The starting design was an antibody Fv, made of a heavy chain (HC) and a light chain (LC) variable domain, modelled against a Veg family protein from Pumilibacteraceae.

Target sequence: MRKCAKSIDEVKDYVRNLVGSPLKISVNKGRKKIIRYSGSVLAVYPQVFTLKIADNKNLELLSCSYSDIICGDIKLSEATAR

Starting design: VH: EVQLQQSGPVLVKPGASVKISCKASGYKITSYELHWVRQSNGKSLEWIGRIITGNGRTSYKHNFKDKASLTVDKSSSTAYMELHSLTSEDSAVYYCARENDEYWGQGTTLTVSS VL: QAVVTQESALTTSPGETVTLTCRSSTGAISRLYAANWVQEKPDHLFTGLIAGFIYRLPGVPARFSGSLIGDKAALTITGAQTEDEAIYFCALWDPTGQVFGGGTKLTVL

Co-folded model of the target and the binder:
Amino acid sequence: MRKCAKSIDEVKDYVRNLVGSPLKISVNKGRKKIIRYSGSVLAVYPQVFTLKIADNKNLELLSCSYSDIICGDIKLSEATAR
Amino acid sequence: EVQLQQSGPVLVKPGASVKISCKASGYKITSYELHWVRQSNGKSLEWIGRIITGNGRTSYKHNFKDKASLTVDKSSSTAYMELHSLTSEDSAVYYCARENDEYWGQGTTLTVSS
Amino acid sequence: QAVVTQESALTTSPGETVTLTCRSSTGAISRLYAANWVQEKPDHLFTGLIAGFIYRLPGVPARFSGSLIGDKAALTITGAQTEDEAIYFCALWDPTGQVFGGGTKLTVL
């Protein structure tokens, strides 16, 4: 069961403060499929944000809703290793 | 009422540096990105870069990354753009704009003259 | 680098519906490129209208709407007013940053 713990405004602030940070990105495609990317937040809009994907030649940009963060379908974490 | 108030016009010689200010009022400056854009005479708007005002992180268009430096002073609710090694090609009106280009400052005219 | 192209000028009349367009030289105005629309009125008065293709910013009159039409971003003014005479810029995000179009001068006669 997905956890929805934050408001849209809180998630927007969270995503905005990640802009430019190297990220590990997890996307839940359903049916136990988790796809992982490396990238960063490129831009923040009222209802969506965009990710710049660094490690997939077939996918350079990904558009995501803030609801995807709230419901856990997309997870972002800062890449701490160099 | 949201307002972005910029510093006044500047006339400088080639090679100089200048610092342009953008004071935010009517909202908390850390709640939105600030962007910097310029418009040269007879040309379109050029995006220079942005600052994530909550943490100070910046990103620049490639041709401006050695030209511009963006900072923010949270305590004075003021963002700054410093421009380096100015040439006559840098003469333009410079604007600060809030995230999504929603609100704009009044512009700062920079003239670089021999 | 993407080049963003807009009509240089359009003329309309009060009460008419007019649509301004914006395209990228890369050919795709998909969900990968979000468009903002900005109005410039005399004395360099810039105001944001639309963010992320379709989201009208607070305080913007309802006659302004953003959309995608084919491979272009579009700004539609439904029932143009004389006060809408202005220059309209679109801005697209590409991976290297924001890119502005050349602007469309809208004349309302």
């Amino acid at each position: 069961m997905r956890k929805c713990a934050k408001s849209i405004d809180e998630v927007k602030d969270y995503v905005r403060n990640l802009v430019g940070s190297p990220l590990k990105i997890s996307v839940n495609k359903g049916r136990k499929k988790i796809i992982r990317y490396s990238g960063s937040v490129l831009a923040v809009y009222p209802q969506v944000f965009t990710l710049k994907i660094a490690d997939n030649k077939n996918l350079e940009l990904l558009s995501c809703s803030y609801s995807d963060i709230i419901c856990g379908d997309i997870k972002l974490s800062e890449a701490t290793a160099r | 009422e949201v307002q972005l108030q910029q510093s006044g016009p500047v006339l400088v010689k080639p090679g100089a540096s200048v610092k342009i200010s953008c004071k935010a009022s009517g909202y908390k400056i850390t709640s939105y990105e600030l962007h910097w854009v310029r418009q040269s005479n007879g040309k379109s708007l050029e995006w220079i870069g942005r600052i994530i005002t909550g943490n100070g992180r910046t990103s620049y268009k490639h041709n401006f990354k050695d030209k511009a430096s963006l900072t923010v002073d949270k305590s004075s609710s003021t963002a700054y753009m410093e421009l380096h090694s100015l040439t006559s090609e840098d003469s333009a009106v410079y604007y600060c704009a809030r995230e999504n280009d929603e609100y704009w400052g009044q512009g700062t005219t920079l003239t670089v003259s021999s | 680098q993407a080049v963003v192209t807009q009509e240089s000028a359009l003329t309309t009349s009060p009460g008419e519906t007019v649509t301004l367009t914006c395209r990228s030289s890369t050919g795709a105005i998909s969900r990968l490129y979000a468009a903002n629309w900005v109005q410039e009125k005399p004395d360099h008065l810039f105001t944001g209208l639309i963010a992320g293709f379709i989201y009208r910013l607070p305080g913007v009159p309802a006659r302004f709407s953003g959309s995608l039409i084919g491979d272009k971003a579009a700004l539609t003014i439904t029932g143009a007013q004389t006060e809408d005479e202005a220059i309209y810029f679109c801005a697209l995000w590409d991976p290297t940053g924001q890119v502005f179009g050349g602007g469309t001068k809208l004349t309302v006669l």

Numbering is sequential along each chain, and residues without an HC or LC prefix belong to the target. HC CDR-H1 and CDR-H2 lay against the target from helical R16 to loop residue S21, while HC E99 of CDR-H3 formed a salt bridge with R16. The LC and HC N100 covered the strand from L42 to V44 and the following loop, including Y45 and P46. All structures and outcomes described here came from computation, and none was measured in an assay.

Trial 1 combined HC R50S, LC R31M and LC Y55L. HC R50 had hydrogen-bonded to the L42 backbone, LC R31 had grazed S63, and LC Y55 had packed against P46 and Q47. Predicted affinity fell sharply, and the variant could not be placed reliably on the target. Serine is probably too short to reach that backbone and leucine lacks the broad aromatic face, but the effects of the three mutations could not be separated.

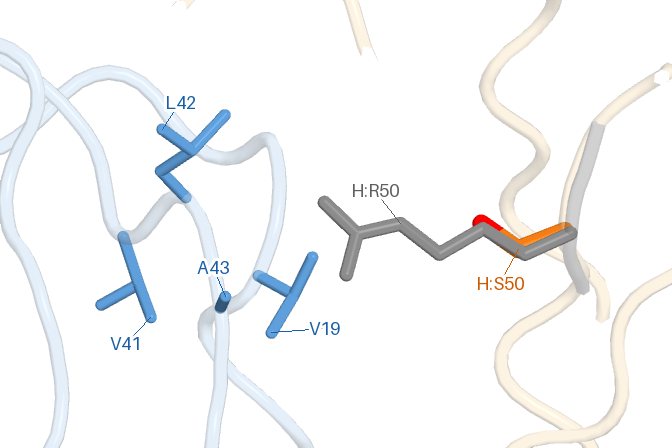
HC R50S laid onto the earlier pose near V19, V41, L42 and A43, with the old side chain in gray, the new one in orange and target residues in blue. Each close-up shows one of several predicted models, with close polar atoms joined by dashes; the text goes by what most predictions agree on, which may be fewer bonds.

Trial 2 made HC R57K in CDR-H2, where the arginine had packed on G20 and hydrogen-bonded to S21 and the N17 backbone. The mutation was predicted to diminish binding. Lysine kept only the bond to S21. Since the charge was unchanged, the loss probably reflected the shape of arginine's flat guanidinium group, which can donate hydrogen bonds in several directions.

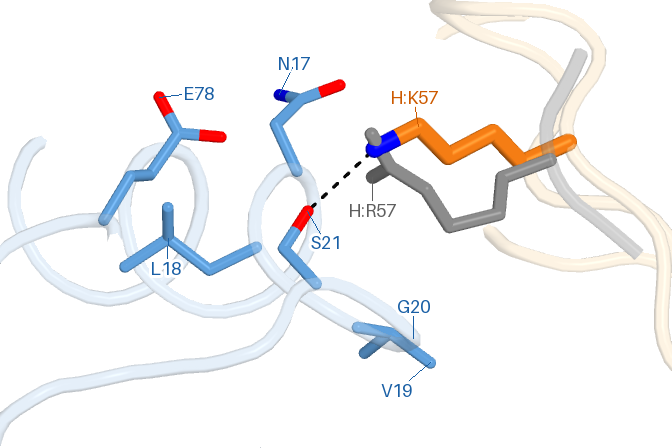
HC R57K beside the target stretch from N17 to S21.

Trial 3 brought together HC N100E, LC W93I and LC P95V, all in the CDR3 loops. HC N100 had bonded to the V44 backbone and packed on Y45. LC W93 had rested on L42, A43 and Y45, with a hydrogen bond to Y45, and LC P95 had brushed L42 and K52. The set was predicted to destabilize the complex severely, leaving no dependable pose. Glutamate lacks asparagine's hydrogen-bond donor, and removing proline may loosen a loop, though no single cause was isolated.

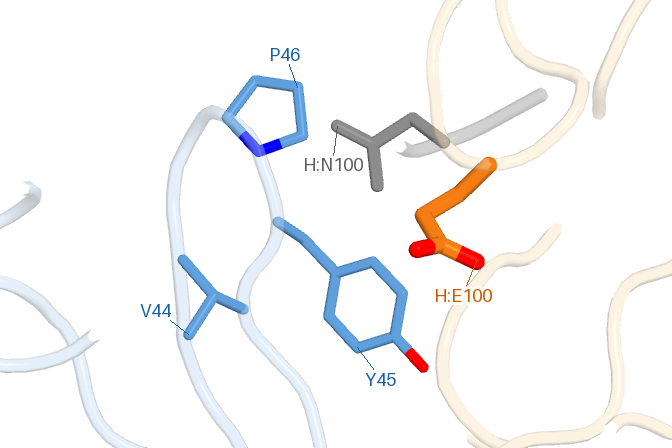
HC N100E with V44, Y45 and P46.

Trial 4 tested LC A34W, at a CDR-L1 alanine that packed against Y45. Predicted affinity dropped steeply, and no binding mode could be assigned with confidence. The indole ring was most likely too bulky for the space beside Y45.

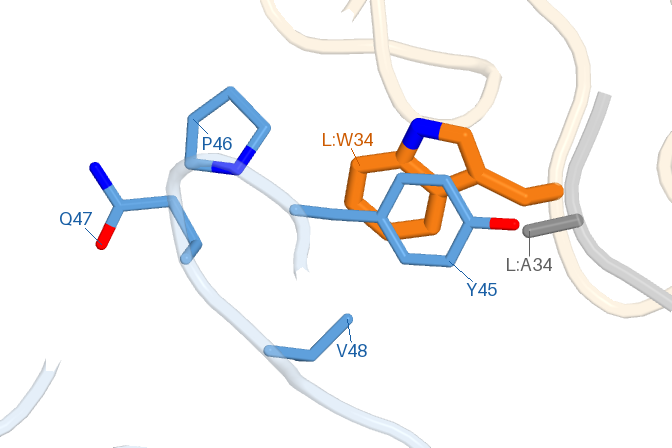
LC A34W next to the loop from Y45 to V48.

Trial 5 introduced HC L34M at a CDR-H1 position with no consistent target contact. Predicted binding was essentially unchanged, and the starting design was retained. Methionine also stayed clear of the target, as expected for an exchange of similar hydrophobic residues outside the interface.

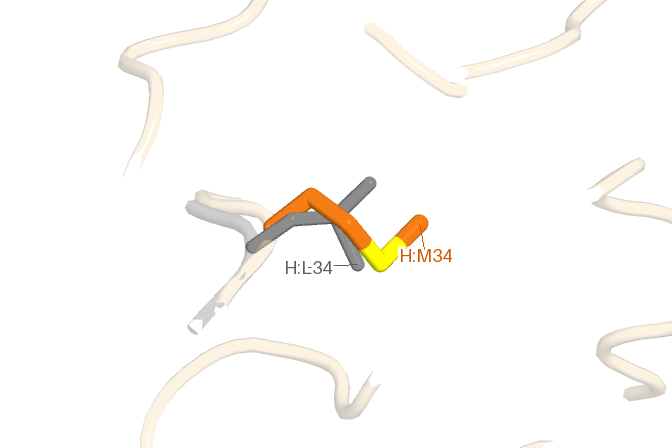
HC L34M, with no target residue close enough to draw.

Trial 6 made LC I29V in CDR-L1, where the isoleucine had no lasting contact with the target. This was predicted to boost binding, and the variant became the best design so far. Valine did not reach the target either, but LC Y33 now packed on K52 and LC L57 on P46, while HC R50 lost its bond to the L42 backbone. The effect was presumably indirect, perhaps a change in how the loop settled around a smaller side chain.

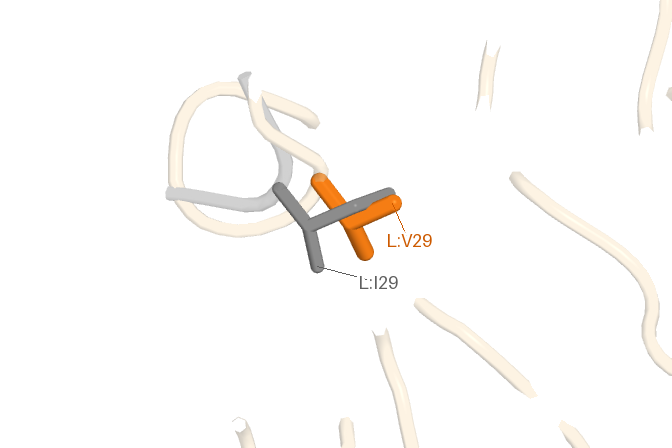
LC I29V, with the old binder laid onto the new pose and no target residue near enough to draw.

Trial 7 added HC E33L, LC A34D and LC T96N to that design. HC E33 had only skimmed R16 and V19, LC A34 now lay loosely against Y45, and LC T96 had no regular contact. Predicted affinity rose, and all three mutations were carried forward. HC L33 packed on R16 and V19. LC D34 packed on L42, Y45 and T50 and hydrogen-bonded to Y45 and T50, while LC N96 stayed off the target. Elsewhere, HC I52 gained contact with N17, and LC L32 and LC P95 with K52, as LC Y33 and LC L57 lost their packing. Leucine plausibly suited the nonpolar V19, and aspartate the hydroxyl groups of Y45 and T50, but their individual shares were unknown.

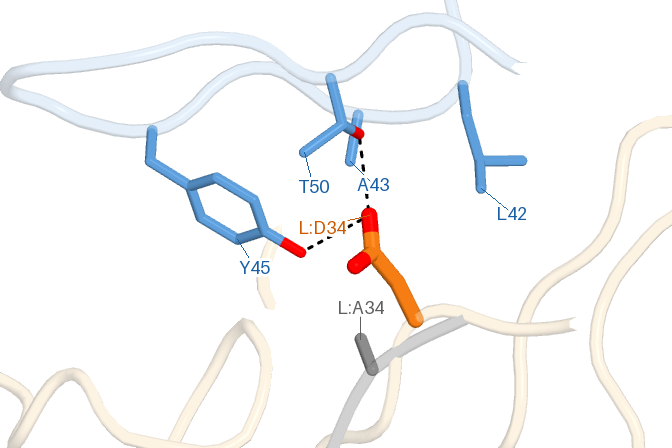
LC A34D among L42, A43, Y45 and T50.

Trial 8 combined LC R31D, LC G52Y and LC W93E. In the best design so far, LC R31 formed a salt bridge with E60 and bonded to the K57 backbone, the backbone of LC G52 bonded to Y45, and LC W93 lightly touched L42. Together they were predicted to diminish binding greatly, and no trustworthy pose emerged. Each offered a possible reason: an acid facing E60, a large ring where glycine had allowed a close approach, and a charge beside the hydrophobic L42.

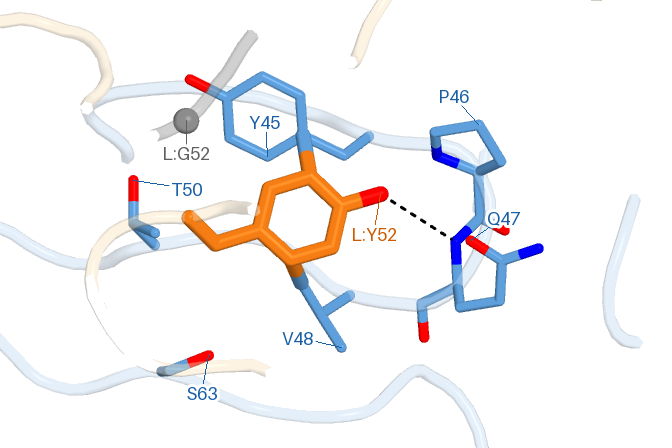
LC G52Y near Y45, P46, Q47, V48 and T50.

Trial 9 paired two reversions, HC L33E and LC D34A, with LC W93I. HC L33 had packed on R16 and V19, LC D34 had engaged L42, Y45 and T50, and LC W93 had made slight contact with L42. Predicted affinity fell. HC E33 merely grazed V19, LC A34 merely grazed Y45, and LC I93 found no steady partner. The contacts gained elsewhere in trial 7 also disappeared, and new packing on L42, P46 and Q47 did not compensate. This supported a role for the leucine, the aspartate or both, although the third mutation clouded the comparison.

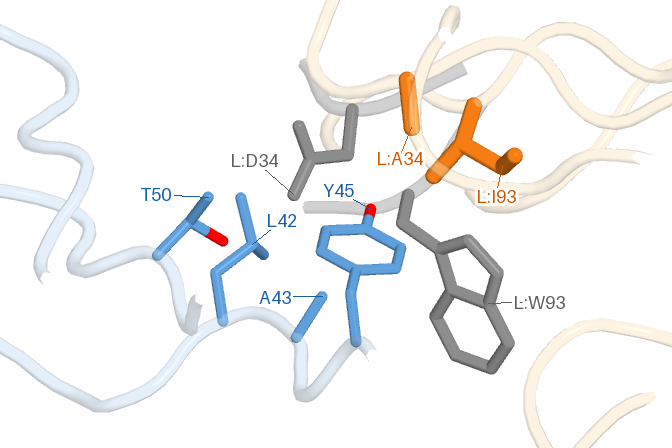
LC D34A and LC W93I with L42, A43, Y45 and T50.

Trial 10 examined LC Y55L alone, at a CDR-L2 tyrosine that now packed on Y45 and V48. It was predicted to destabilize the complex markedly. Leucine scarcely reached Y45, the pose shifted, and packing was lost between HC I52 and N17 and between LC D34 and T50. The aromatic ring apparently helped to orient the whole Fv, and this mutation may also have contributed to the result of trial 1.

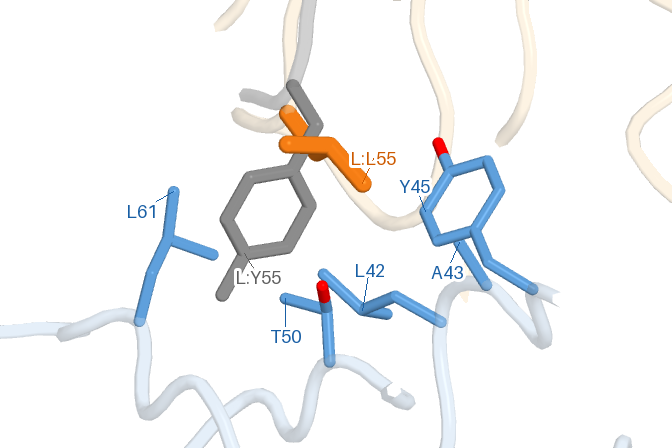
LC Y55L, with the old binder laid onto the new pose, near L42, Y45, T50 and L61.

Trial 11 made HC N100Y, replacing the asparagine that bonded to the V44 backbone and packed on Y45. Predicted affinity fell by a wide margin. The tyrosine variant nevertheless kept a bond to that backbone and packed on V44, Y45 and P46, so the contacts did not explain the result. The ring may have been hard to accommodate; in any case, broader contact did not mean a better predicted complex.

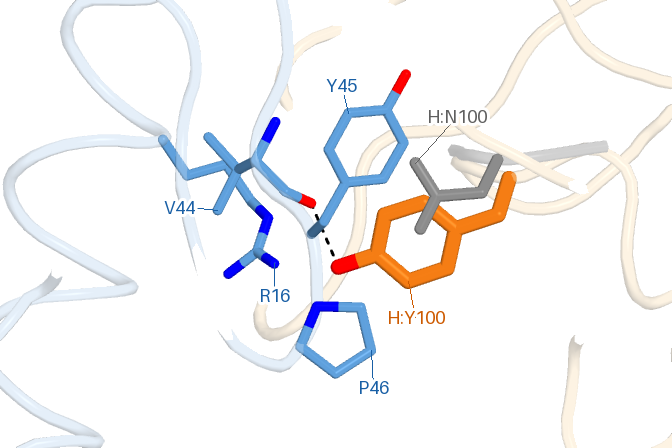
HC N100Y with R16, V44, Y45 and P46.

Trial 12 combined HC S31T, HC G54D and LC D34G. The backbone of HC S31 had bonded to R16, HC G54 had brushed N17, and LC D34 had packed on L42, Y45 and T50, bonding to the latter two. The combination was predicted to diminish binding drastically and gave no reliable pose. Glycine could not supply the aspartate's side-chain hydrogen bonds, a likely cost, but either HC mutation could also have disturbed the fit against the helix.

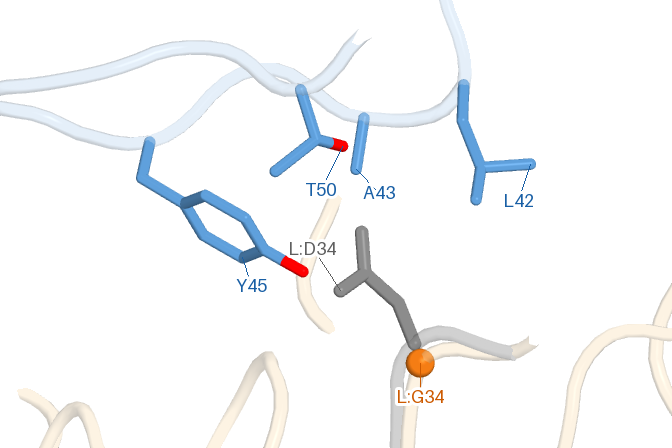
LC D34G laid onto the earlier pose beside L42, A43, Y45 and T50.

Trial 13 tested LC L32K, at a CDR-L1 residue that bonded to K52 through its own backbone. Predicted affinity held level, and the mutation was not adopted. Lysine preserved that bond and added a salt bridge with E60. Such pairs often yield little when exposed to water, which may explain the lack of gain.

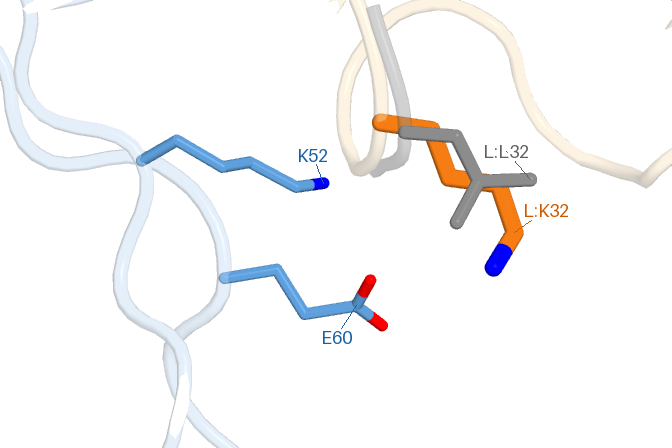
LC L32K with K52 and E60.

Trial 14 introduced LC Y33L at the next position, where tyrosine made only marginal contact with L61. The change was predicted to destabilize the complex. Leucine lightly touched K52 and L61, and the neighbouring LC D34 no longer packed on T50. The tyrosine may therefore have mattered mainly by holding CDR-L1 in shape.

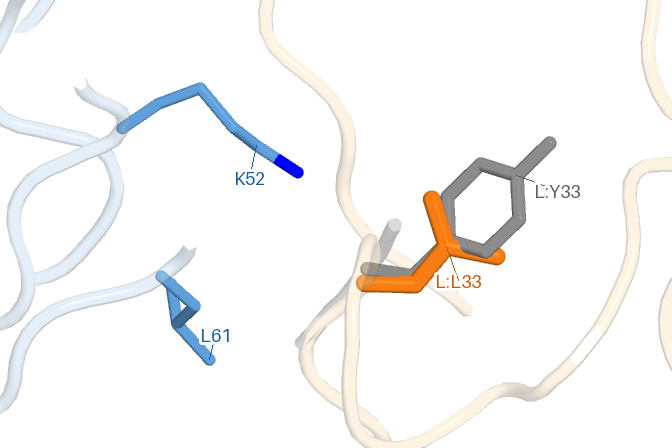
LC Y33L with K52 and L61.

Trial 15 made LC S30A, removing the hydroxyl from a CDR-L1 serine that just reached L61. Predicted affinity declined. Alanine had no persistent target contact, and LC D34 lost its packing on L42. As in the previous trial, a peripheral change seemed to unsettle the aspartate, possibly because the hydroxyl had supported the loop.

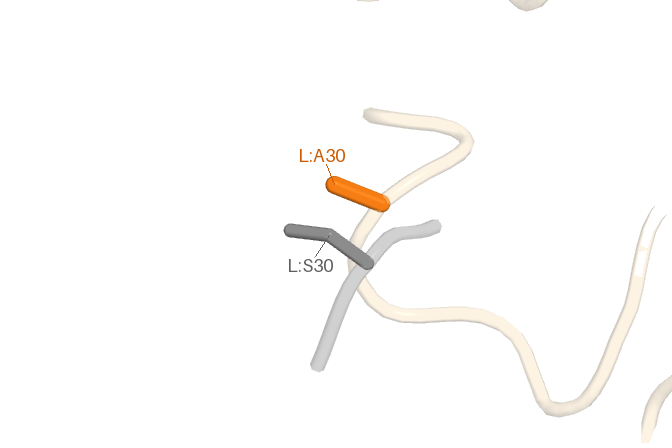
LC S30A, with no target residue within drawing range.

Trial 16 tested LC W93V in CDR-L3, where the tryptophan was only in glancing contact with L42. The mutation was predicted to stabilize the complex, and this variant became the best design so far. Valine packed on L42, and HC R50 gained a hydrogen bond to the V19 backbone. A compact, branched side chain probably fitted against L42 better than the indole in this pose and let the HC settle as well.

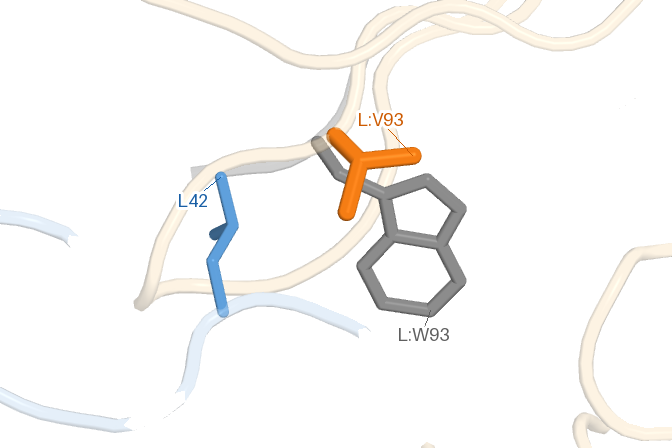
LC W93V beside L42.

Trial 17 made LC R31K. By this stage the arginine had only faint contacts with K52, E60 and L61. Predicted binding stayed about the same, so arginine was kept. Lysine made the same faint contacts, suggesting that either basic residue could serve at this edge.

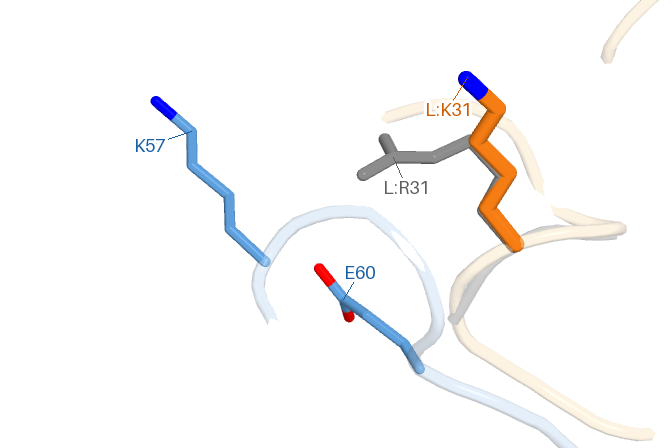
LC R31K with K57 and E60.

Trial 18 tried LC V93I, enlarging the residue that packed on L42. Predicted affinity did not move appreciably, and valine remained. Isoleucine packed on L42 too, so the site seemed to tolerate an extra carbon. This hinted that the loss in trial 9 had come from the reversions, although the backgrounds differed.

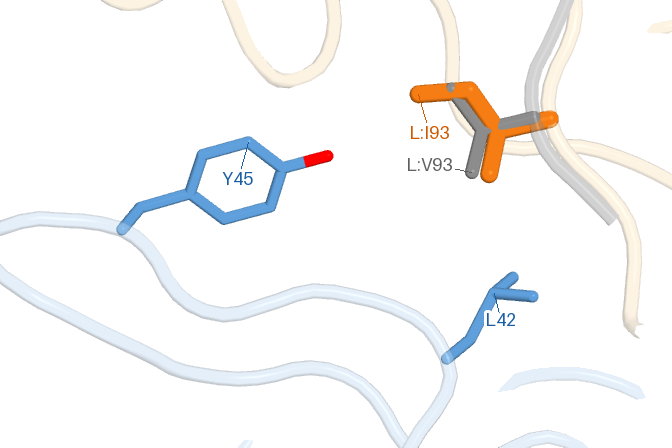
LC V93I with L42 and Y45.

The best design overall was that of trial 16, carrying HC E33L and LC I29V, A34D, W93V and T96N. Its interface was modelled with confidence, and its predicted affinity was far above that of the starting design.

Final design: VH: EVQLQQSGPVLVKPGASVKISCKASGYKITSYLLHWVRQSNGKSLEWIGRIITGNGRTSYKHNFKDKASLTVDKSSSTAYMELHSLTSEDSAVYYCARENDEYWGQGTTLTVSS VL: QAVVTQESALTTSPGETVTLTCRSSTGAVSRLYDANWVQEKPDHLFTGLIAGFIYRLPGVPARFSGSLIGDKAALTITGAQTEDEAIYFCALVDPNGQVFGGGTKLTVL

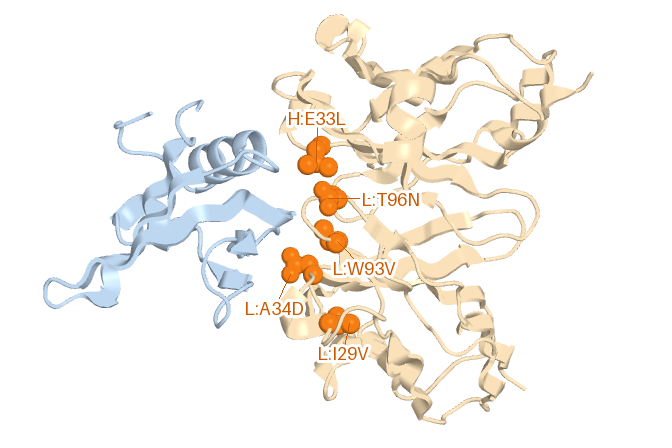
The whole final complex, with the target in pale blue, the binder in pale orange and side chains that differ from the start as orange spheres.

On this target, the predictions favored a binder that gripped both the stretch from R16 to S21 and the surface around Y45. At the first site, the preferred design placed an acid against R16 (HC E99), aliphatic side chains on V19 (HC L33 and HC I52), and arginines along the loop (HC R50 and HC R57). At the second, it used a small hydrogen-bond acceptor for Y45 and T50 (LC D34), an aromatic ring near Y45 and V48 (LC Y55), a small amide at the V44 backbone (HC N100), and valine or isoleucine on L42 (LC 93). They also favored valine at LC 29 and keeping LC S30 and LC Y33, all of which probably acted through the shape of CDR-L1.

The predictions disfavored large rings at LC 34 and HC 100, leucine at LC 55 and lysine at HC 57, and an added salt bridge to E60 brought no predicted gain.